Target, a rhodanese domain-containing protein from candidate phyla bacteria: MKPKDLKSKITNKEEFILLDVREREEFEPENTIPGAQNMPMGKVFLEAAKGNLPKDKKIITICKKGGRCEIVARELEKKGYDIEHLEGGIDAWKEEAS

Starting nanobody, numbered sequentially along the chain: QVQLVESGGGLVQAGGSLRLSCAASRRTSSINYMAWFRQAPGKEREFVAKIFWFFGNTTYGDSVKGRFTISRDKGKNTVYLQMDSLKPEDTAVYYCAASSAGVVGLSEEDFDYWGQGTQVTVSS

Structure prediction before any mutation:
């Protein structure tokens, strides 16, 4: 999805899960989207394999430029998750927010 | 739609510990966040802690960081607040709150469901 679409979902208080899939060392409050939950890519795949991710909720993945989060979204979509990534990542989000 | 019931409040001496519980009456799959707020007499309701239901990511208010721990038991649809090193200024009514929104901040207006509150009194 595009940054504008995510902004609309946040403004409307829509129900979804927002995951920052970067490693913990990359995750800082000022360099993410407020309210995103840090879950590194490898742990997302592990929790999915354990059945710990819901399939009845929309999941949106973010990272810095959109690469890693696209990989996570693509692989889990193949497994039946309602999941997509933020196009252009946090960098694109910050440009749209200004 | 979601009903929240707090328990575990009471009177405790300064330096003591207390554990609050909040049971949710419906499936937690509709809840993304659970939180604790508190309100002392004559003050505004203050954020204490929140937890992301699915993975347990936590956020704490500055005044309780290092002393309070929020946790959850998914099997019991319950969130806990472990309060250690209690101080008289922790005296308040403690409220459980929940939200199904994808993103919440630290403000009470970000939370849609509220419990009735439980009194915590810390004596010196």

All structures and binding effects described here were computed, not measured.

## Trial 1: F54M

The binder's F54, in CDR2, lay against the target's I17, P54 and K57. With F54M, the predicted interface was worse than that of the baseline, the best design so far, so the starting sequence stayed. The variant had no reliable pose from which to read contacts. Methionine is hydrophobic too, but its flexible chain may have been a poor substitute for a flat ring.

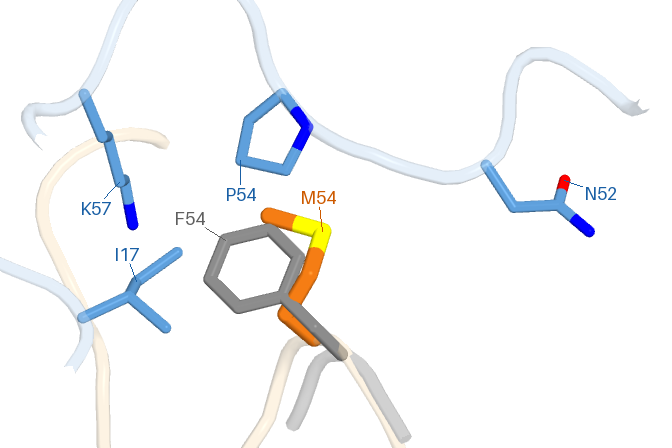
F54M beside target I17, N52, P54 and K57, with the old side chain gray, the new one orange and the target's residues blue. The close-ups each come from a single predicted structure, whose polar contacts are dashed; a bond that most other predictions lack is treated as absent in the text.

## Trial 2: S30F

S30, in the binder's CDR1, only grazed the target's E15 and K57. The S30F variant's predicted hold was neither firmer nor looser than the baseline's, and it was not kept. F30 hydrogen-bonded to target K57 through its backbone, which needs no particular side chain. The ring apparently found nothing to pack against.

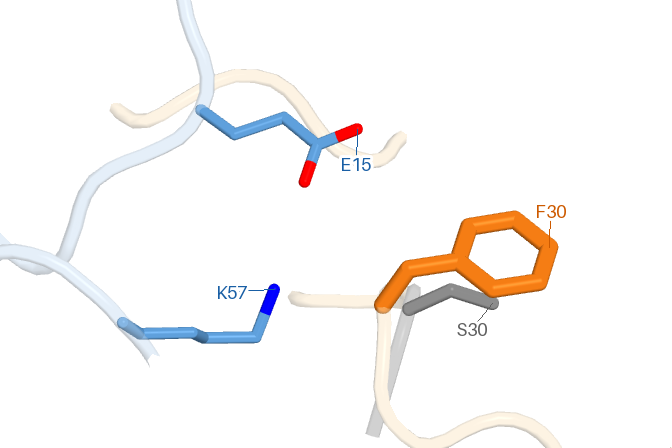
S30F near target E15 and K57.

## Trial 3: V103G

In CDR3, the binder's V103 rested on target I10, F16 and G35. V103G was predicted to leave binding as it was, and valine stayed.

Glycine kept only faint contact with that patch, but binder V104 gained a backbone-to-backbone hydrogen bond with target G35, and smaller contacts shifted in CDR1 and CDR2. The new bond may have offset the lost packing.

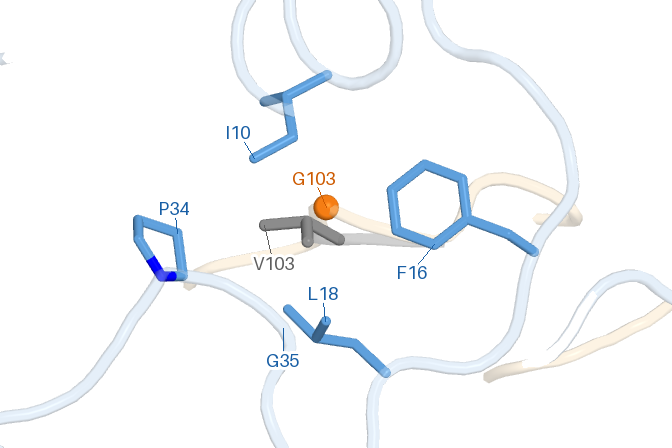
V103G with target I10, F16, L18, P34 and G35.

## Trial 4: I31D/F54D

The binder's I31 brushed target K57, while F54 covered target I17, P54 and K57. Carrying I31D/F54D, the binder was expected to attach far less firmly, and the pair was dropped.

No dependable pose emerged. Although a lysine was nearby, putting a carboxylate against isoleucine and proline probably cost both packing and hydration. The two mutations' shares could not be separated.

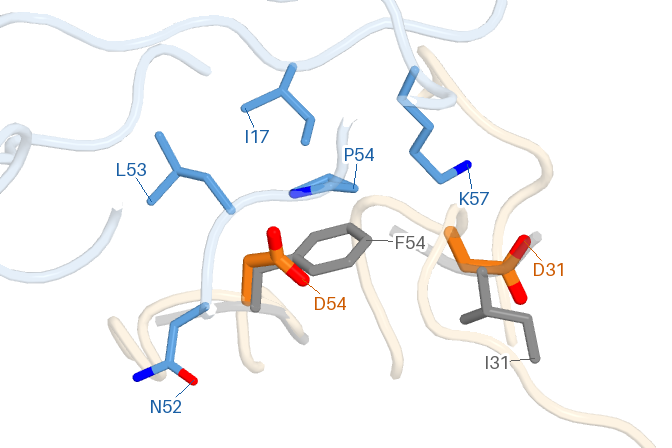
I31D/F54D overlaid on the baseline's pose, with target I17, N52, L53, P54 and K57.

## Trial 5: S29T

The backbone of binder S29, in CDR1, hydrogen-bonded to target K57. After S29T, the binder likely bound as before, so the baseline stood. Threonine preserved the bond, as might be expected of a main-chain contact. Binder S100 also gained a hydrogen bond to target E15, without evident benefit.

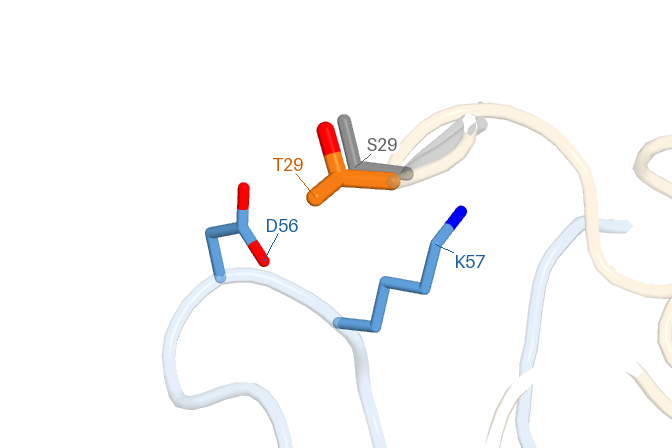
S29T near target D56 and K57.

## Trial 6: F55L/N57D

In the binder's CDR2, F55 packed against target L19, M39, E47 and L53. Binder N57 lay on target Q37 and hydrogen-bonded to the backbone of N38. Modelling F55L/N57D suggested poorer binding, and neither mutation was kept.

Leucine reached only M39 and L53, aspartate made little contact, and binder N32 lost its bond to target K57. The smaller side chain at 55, the missing hydrogen bonds, or both could have been responsible.

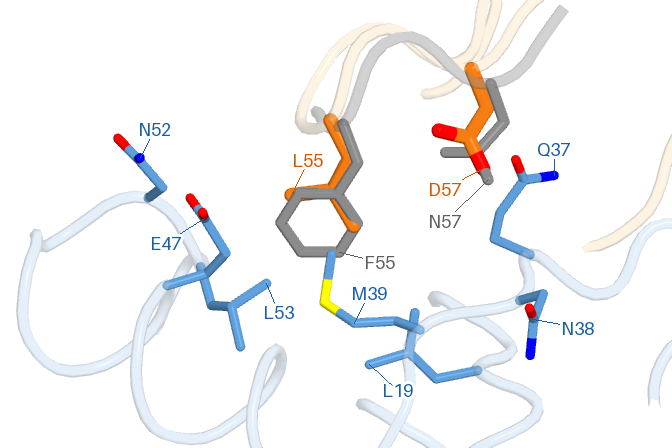
F55L/N57D with target L19, Q37, N38, M39, E47, N52 and L53.

## Trial 7: S29R/F52M

Binder S29 offered its backbone to target K57, and binder F52, in CDR2, sat on target I17 and Q37. The predicted interface for S29R/F52M was far worse than the baseline's, and the pair was discarded.

The variant could not be placed with confidence. Arginine may have been repelled by K57, or methionine may have covered I17 less well than a ring. Neither mutation was tried alone.

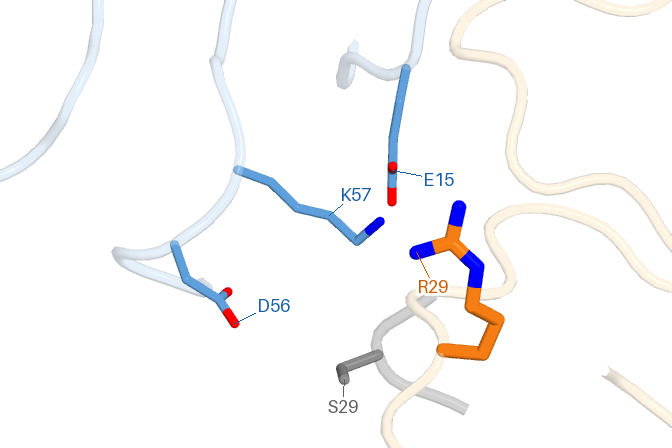
S29R overlaid on the baseline's pose, near target E15, D56 and K57.

## Trial 8: G102D

G102, in the binder's CDR3, formed a backbone-to-backbone hydrogen bond with target E14. Judged against the baseline, the G102D variant's predicted hold was far looser, so glycine stayed.

There was no trustworthy pose to inspect. Glycine lets two backbones approach closely, and a side chain may have disturbed that fit. This one also brought negative charge toward the target's E14 and E15.

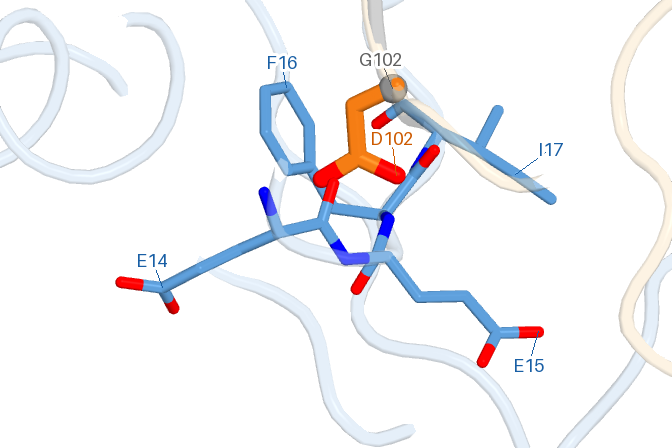
G102D overlaid on the baseline's pose, with target E14, E15, F16 and I17.

## Trial 9: A101R

The binder's A101, in CDR3, packed against target K13. A101R was predicted to strengthen binding, and the variant became the baseline.

Arginine still lay against K13, despite their like charges. Elsewhere, binder F52 reached target L19 and binder S100 hydrogen-bonded to target E15. Those additions, or a general attraction to the acidic E14 and E15, may have helped, but arginine's own contacts did not explain the gain.

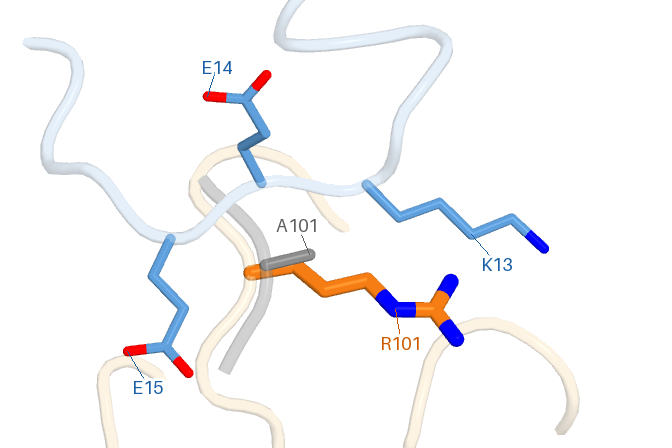
A101R beside target K13, E14 and E15.

## Trial 10: S100N/G102L

In CDR3, binder S100 touched and hydrogen-bonded to target E15, while G102 paired with the backbone of target E14. With S100N/G102L, the binder was expected to attach less firmly, and the A101R baseline remained.

Asparagine scarcely reached E15. Leucine packed on target I10, F16 and G35, but the E14 bond disappeared, as did the bonds from binder S30 to target K57 and binder N32 to target F16. New hydrophobic contact seemingly failed to repay the lost hydrogen bonds, though neither mutation could be blamed alone.

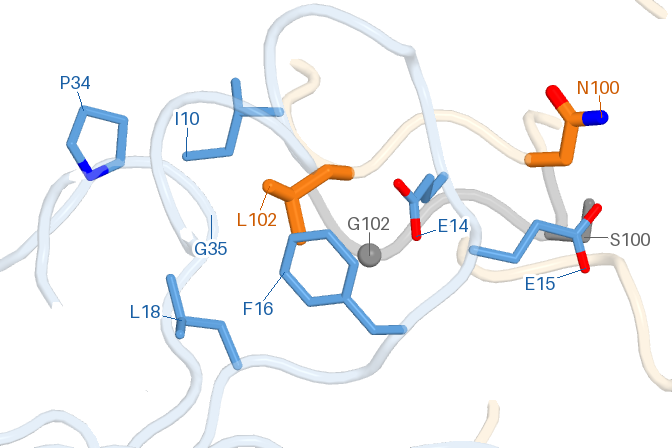
S100N/G102L with target I10, E14, E15, F16, L18, P34 and G35.

## Trial 11: N32D

From CDR1, the binder's N32 hydrogen-bonded to both target K57 and the backbone of target F16. After N32D, the binder likely bound far more loosely, and asparagine was retained.

No convincing pose was found. Aspartate has nearly the same shape and could in principle pair with K57, but its side chain cannot donate a hydrogen bond. If asparagine was donating to the F16 carbonyl, the mutation would have left two acceptors facing each other.

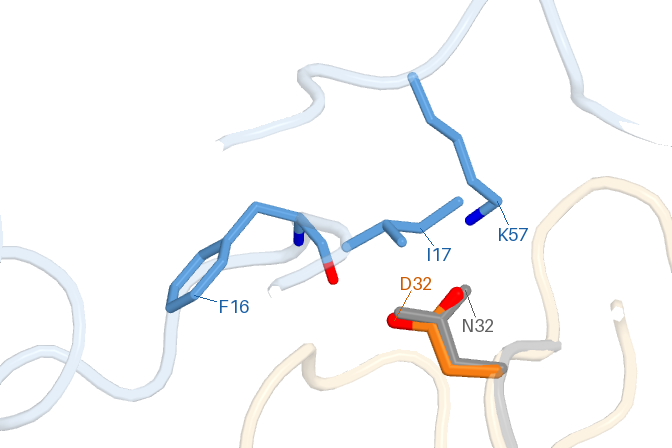
N32D overlaid on the baseline's pose, with target F16, I17 and K57.

## Trial 12: F55L/N57S

Binder F55 still contacted target L19, M39, E47 and L53, and binder N57 still engaged target Q37 and the N38 backbone. The calculation for F55L/N57S pointed to poorer binding, leaving the baseline unchanged.

Leucine kept all but L19, which binder F52 also lost. Serine hydrogen-bonded to Q37 but no longer to N38. Both F55L variants had now given up the ring and the N38 bond together, so either loss could have mattered.

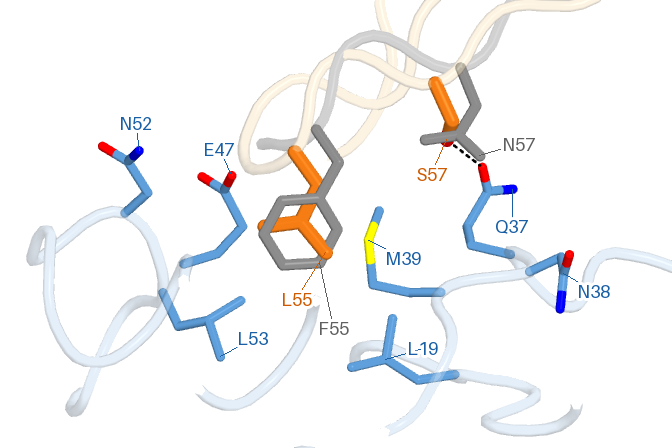
F55L/N57S with target L19, Q37, N38, M39, E47, N52 and L53.

## Trial 13: F55Y

The binder's F55 sat among target L19, M39, E47 and L53. With F55Y, the predicted interface was better than the baseline's, and the mutation was carried forward alongside A101R.

Tyrosine packed on M39 and on K43, in a target helix, while binder F54 slipped off target K57. A hydroxyl-tipped ring may have suited this border between hydrophobic and charged surface. No new hydrogen bond appeared, however, so the contacts explained little of the gain.

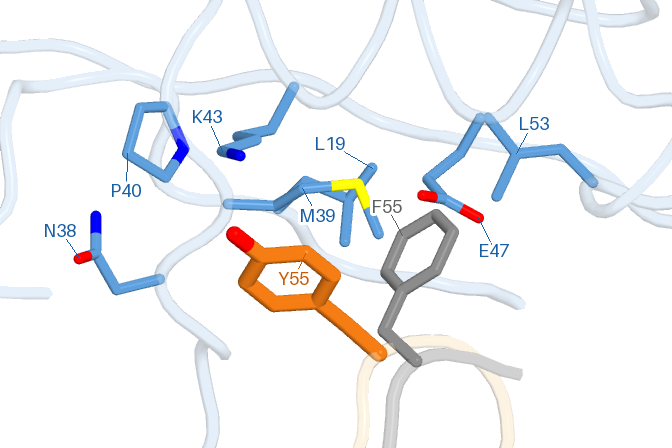
F55Y with target L19, N38, M39, P40, K43, E47 and L53.

## Trial 14: S29G/S100R

Binder S29 bonded to target K57 through its backbone, and binder S100 touched and hydrogen-bonded to target E15. The predicted hold of S29G/S100R was neither firmer nor looser than the baseline's, and the pair was not adopted.

Glycine only skimmed K57, and arginine packed on E15 without forming a salt bridge. Binder Y33 lost its hydrogen bond to target Q37. These bonds appeared dispensable, unless the two mutations had offsetting effects.

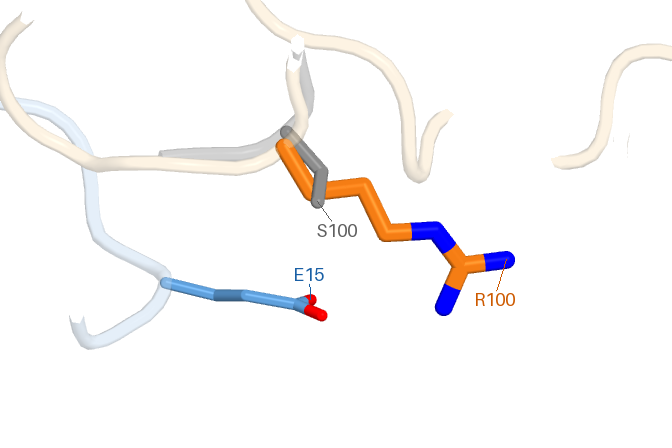
S100R beside target E15.

## Trial 15: F54Y/G105S

Binder F54 now rested on target I17 and P54, while G105, in CDR3, had no lasting contact with the target. F54Y/G105S was predicted to strengthen binding, and both mutations joined the baseline.

Tyrosine kept the packing and added a hydrogen bond to target K57, although the bonds from binder Y33 to target Q37 and binder S100 to target E15 were lost. S105 remained out of steady contact. The K57 bond offered a plausible explanation, but an effect of serine on the loop's shape could not be excluded.

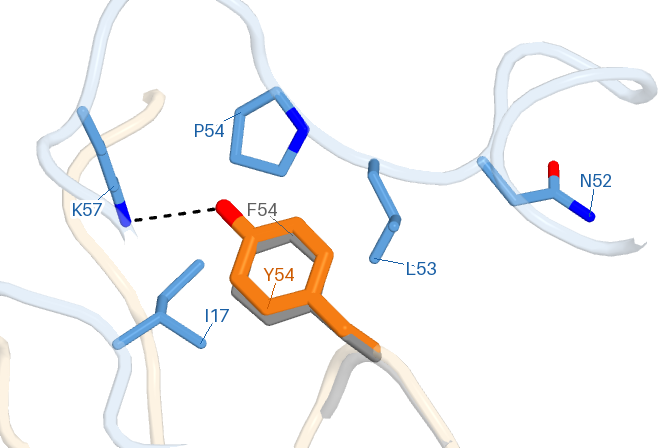
F54Y with target I17, N52, L53, P54 and K57.

## Trial 16: Y54V

The binder's Y54 covered target I17 and P54 and hydrogen-bonded to target K57. Carrying Y54V, the binder was expected to attach far less firmly, so tyrosine stayed.

Valine made only glancing contact with target I17, M39, N52 and L53, and binder Y55 lost a contact it had been making with target E47. Together with the methionine and aspartate variants, this suggested that the site called for an aromatic ring and that hydrophobicity alone was not enough.

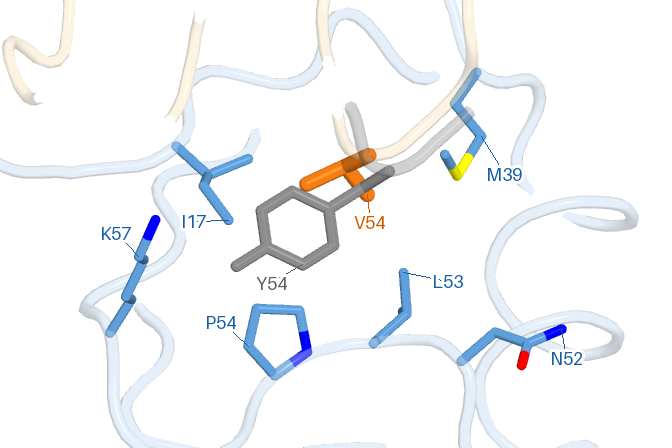
Y54V with target I17, M39, N52, L53, P54 and K57.

## Trial 17: S30Q

In this baseline, binder S30 hydrogen-bonded to target K57 through its backbone. After S30Q, the binder likely bound as before, and serine was kept. Glutamine made only slight contact with K57. As with S30F, the position seemed to tolerate a larger side chain without profiting from it.

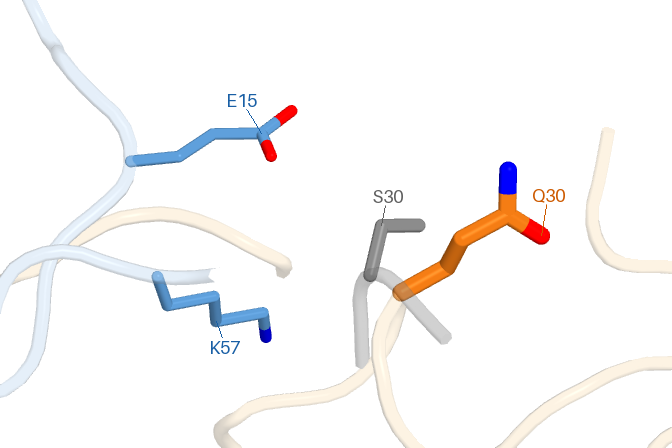
S30Q near target E15 and K57.

## What this target wants

The best design came from trial 15. It carried F54Y/F55Y/A101R/G105S and was predicted to bind far better than the starting nanobody.

Final sequence: QVQLVESGGGLVQAGGSLRLSCAASRRTSSINYMAWFRQAPGKEREFVAKIFWYYGNTTYGDSVKGRFTISRDKGKNTVYLQMDSLKPEDTAVYYCAASSRGVVSLSEEDFDYWGQGTQVTVSS

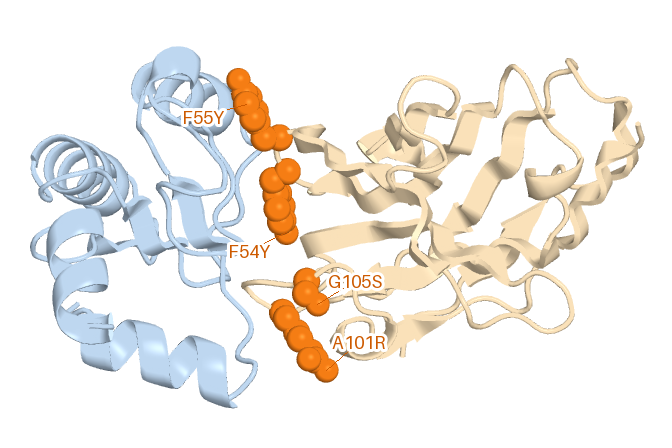
The final complex, with the target pale blue, the binder pale orange and the side chains that differ from the start as orange spheres.

The predictions favored an aromatic CDR2. Binder position 54 did best with a ring over target I17 and P54, and in the best design a tyrosine there also bonded to target K57. At binder position 55, tyrosine was preferred, lying against target M39, K43 and E47. Keeping binder F52 on target I17, L19 and Q37, and binder N57 on the target's N38 backbone, looked prudent, although neither was changed alone.

They also favored preserving hydrogen bonds to the target's backbone, with asparagine at binder position 32 for F16 and glycine at 102 for E14. Binder Y33, bonded to the backbone of target G35, was never varied. Arginine was preferred to alanine at binder position 101, for unclear reasons. Binder positions 29, 30, 100 and 103 tolerated some changes without gain, and the contribution of S105 remained unresolved.

The changes to avoid, by these predictions, were replacing the CDR2 rings with non-aromatic side chains, adding a side chain at binder position 102, and introducing aspartate at the interface, which fared worse in every variant that tried it.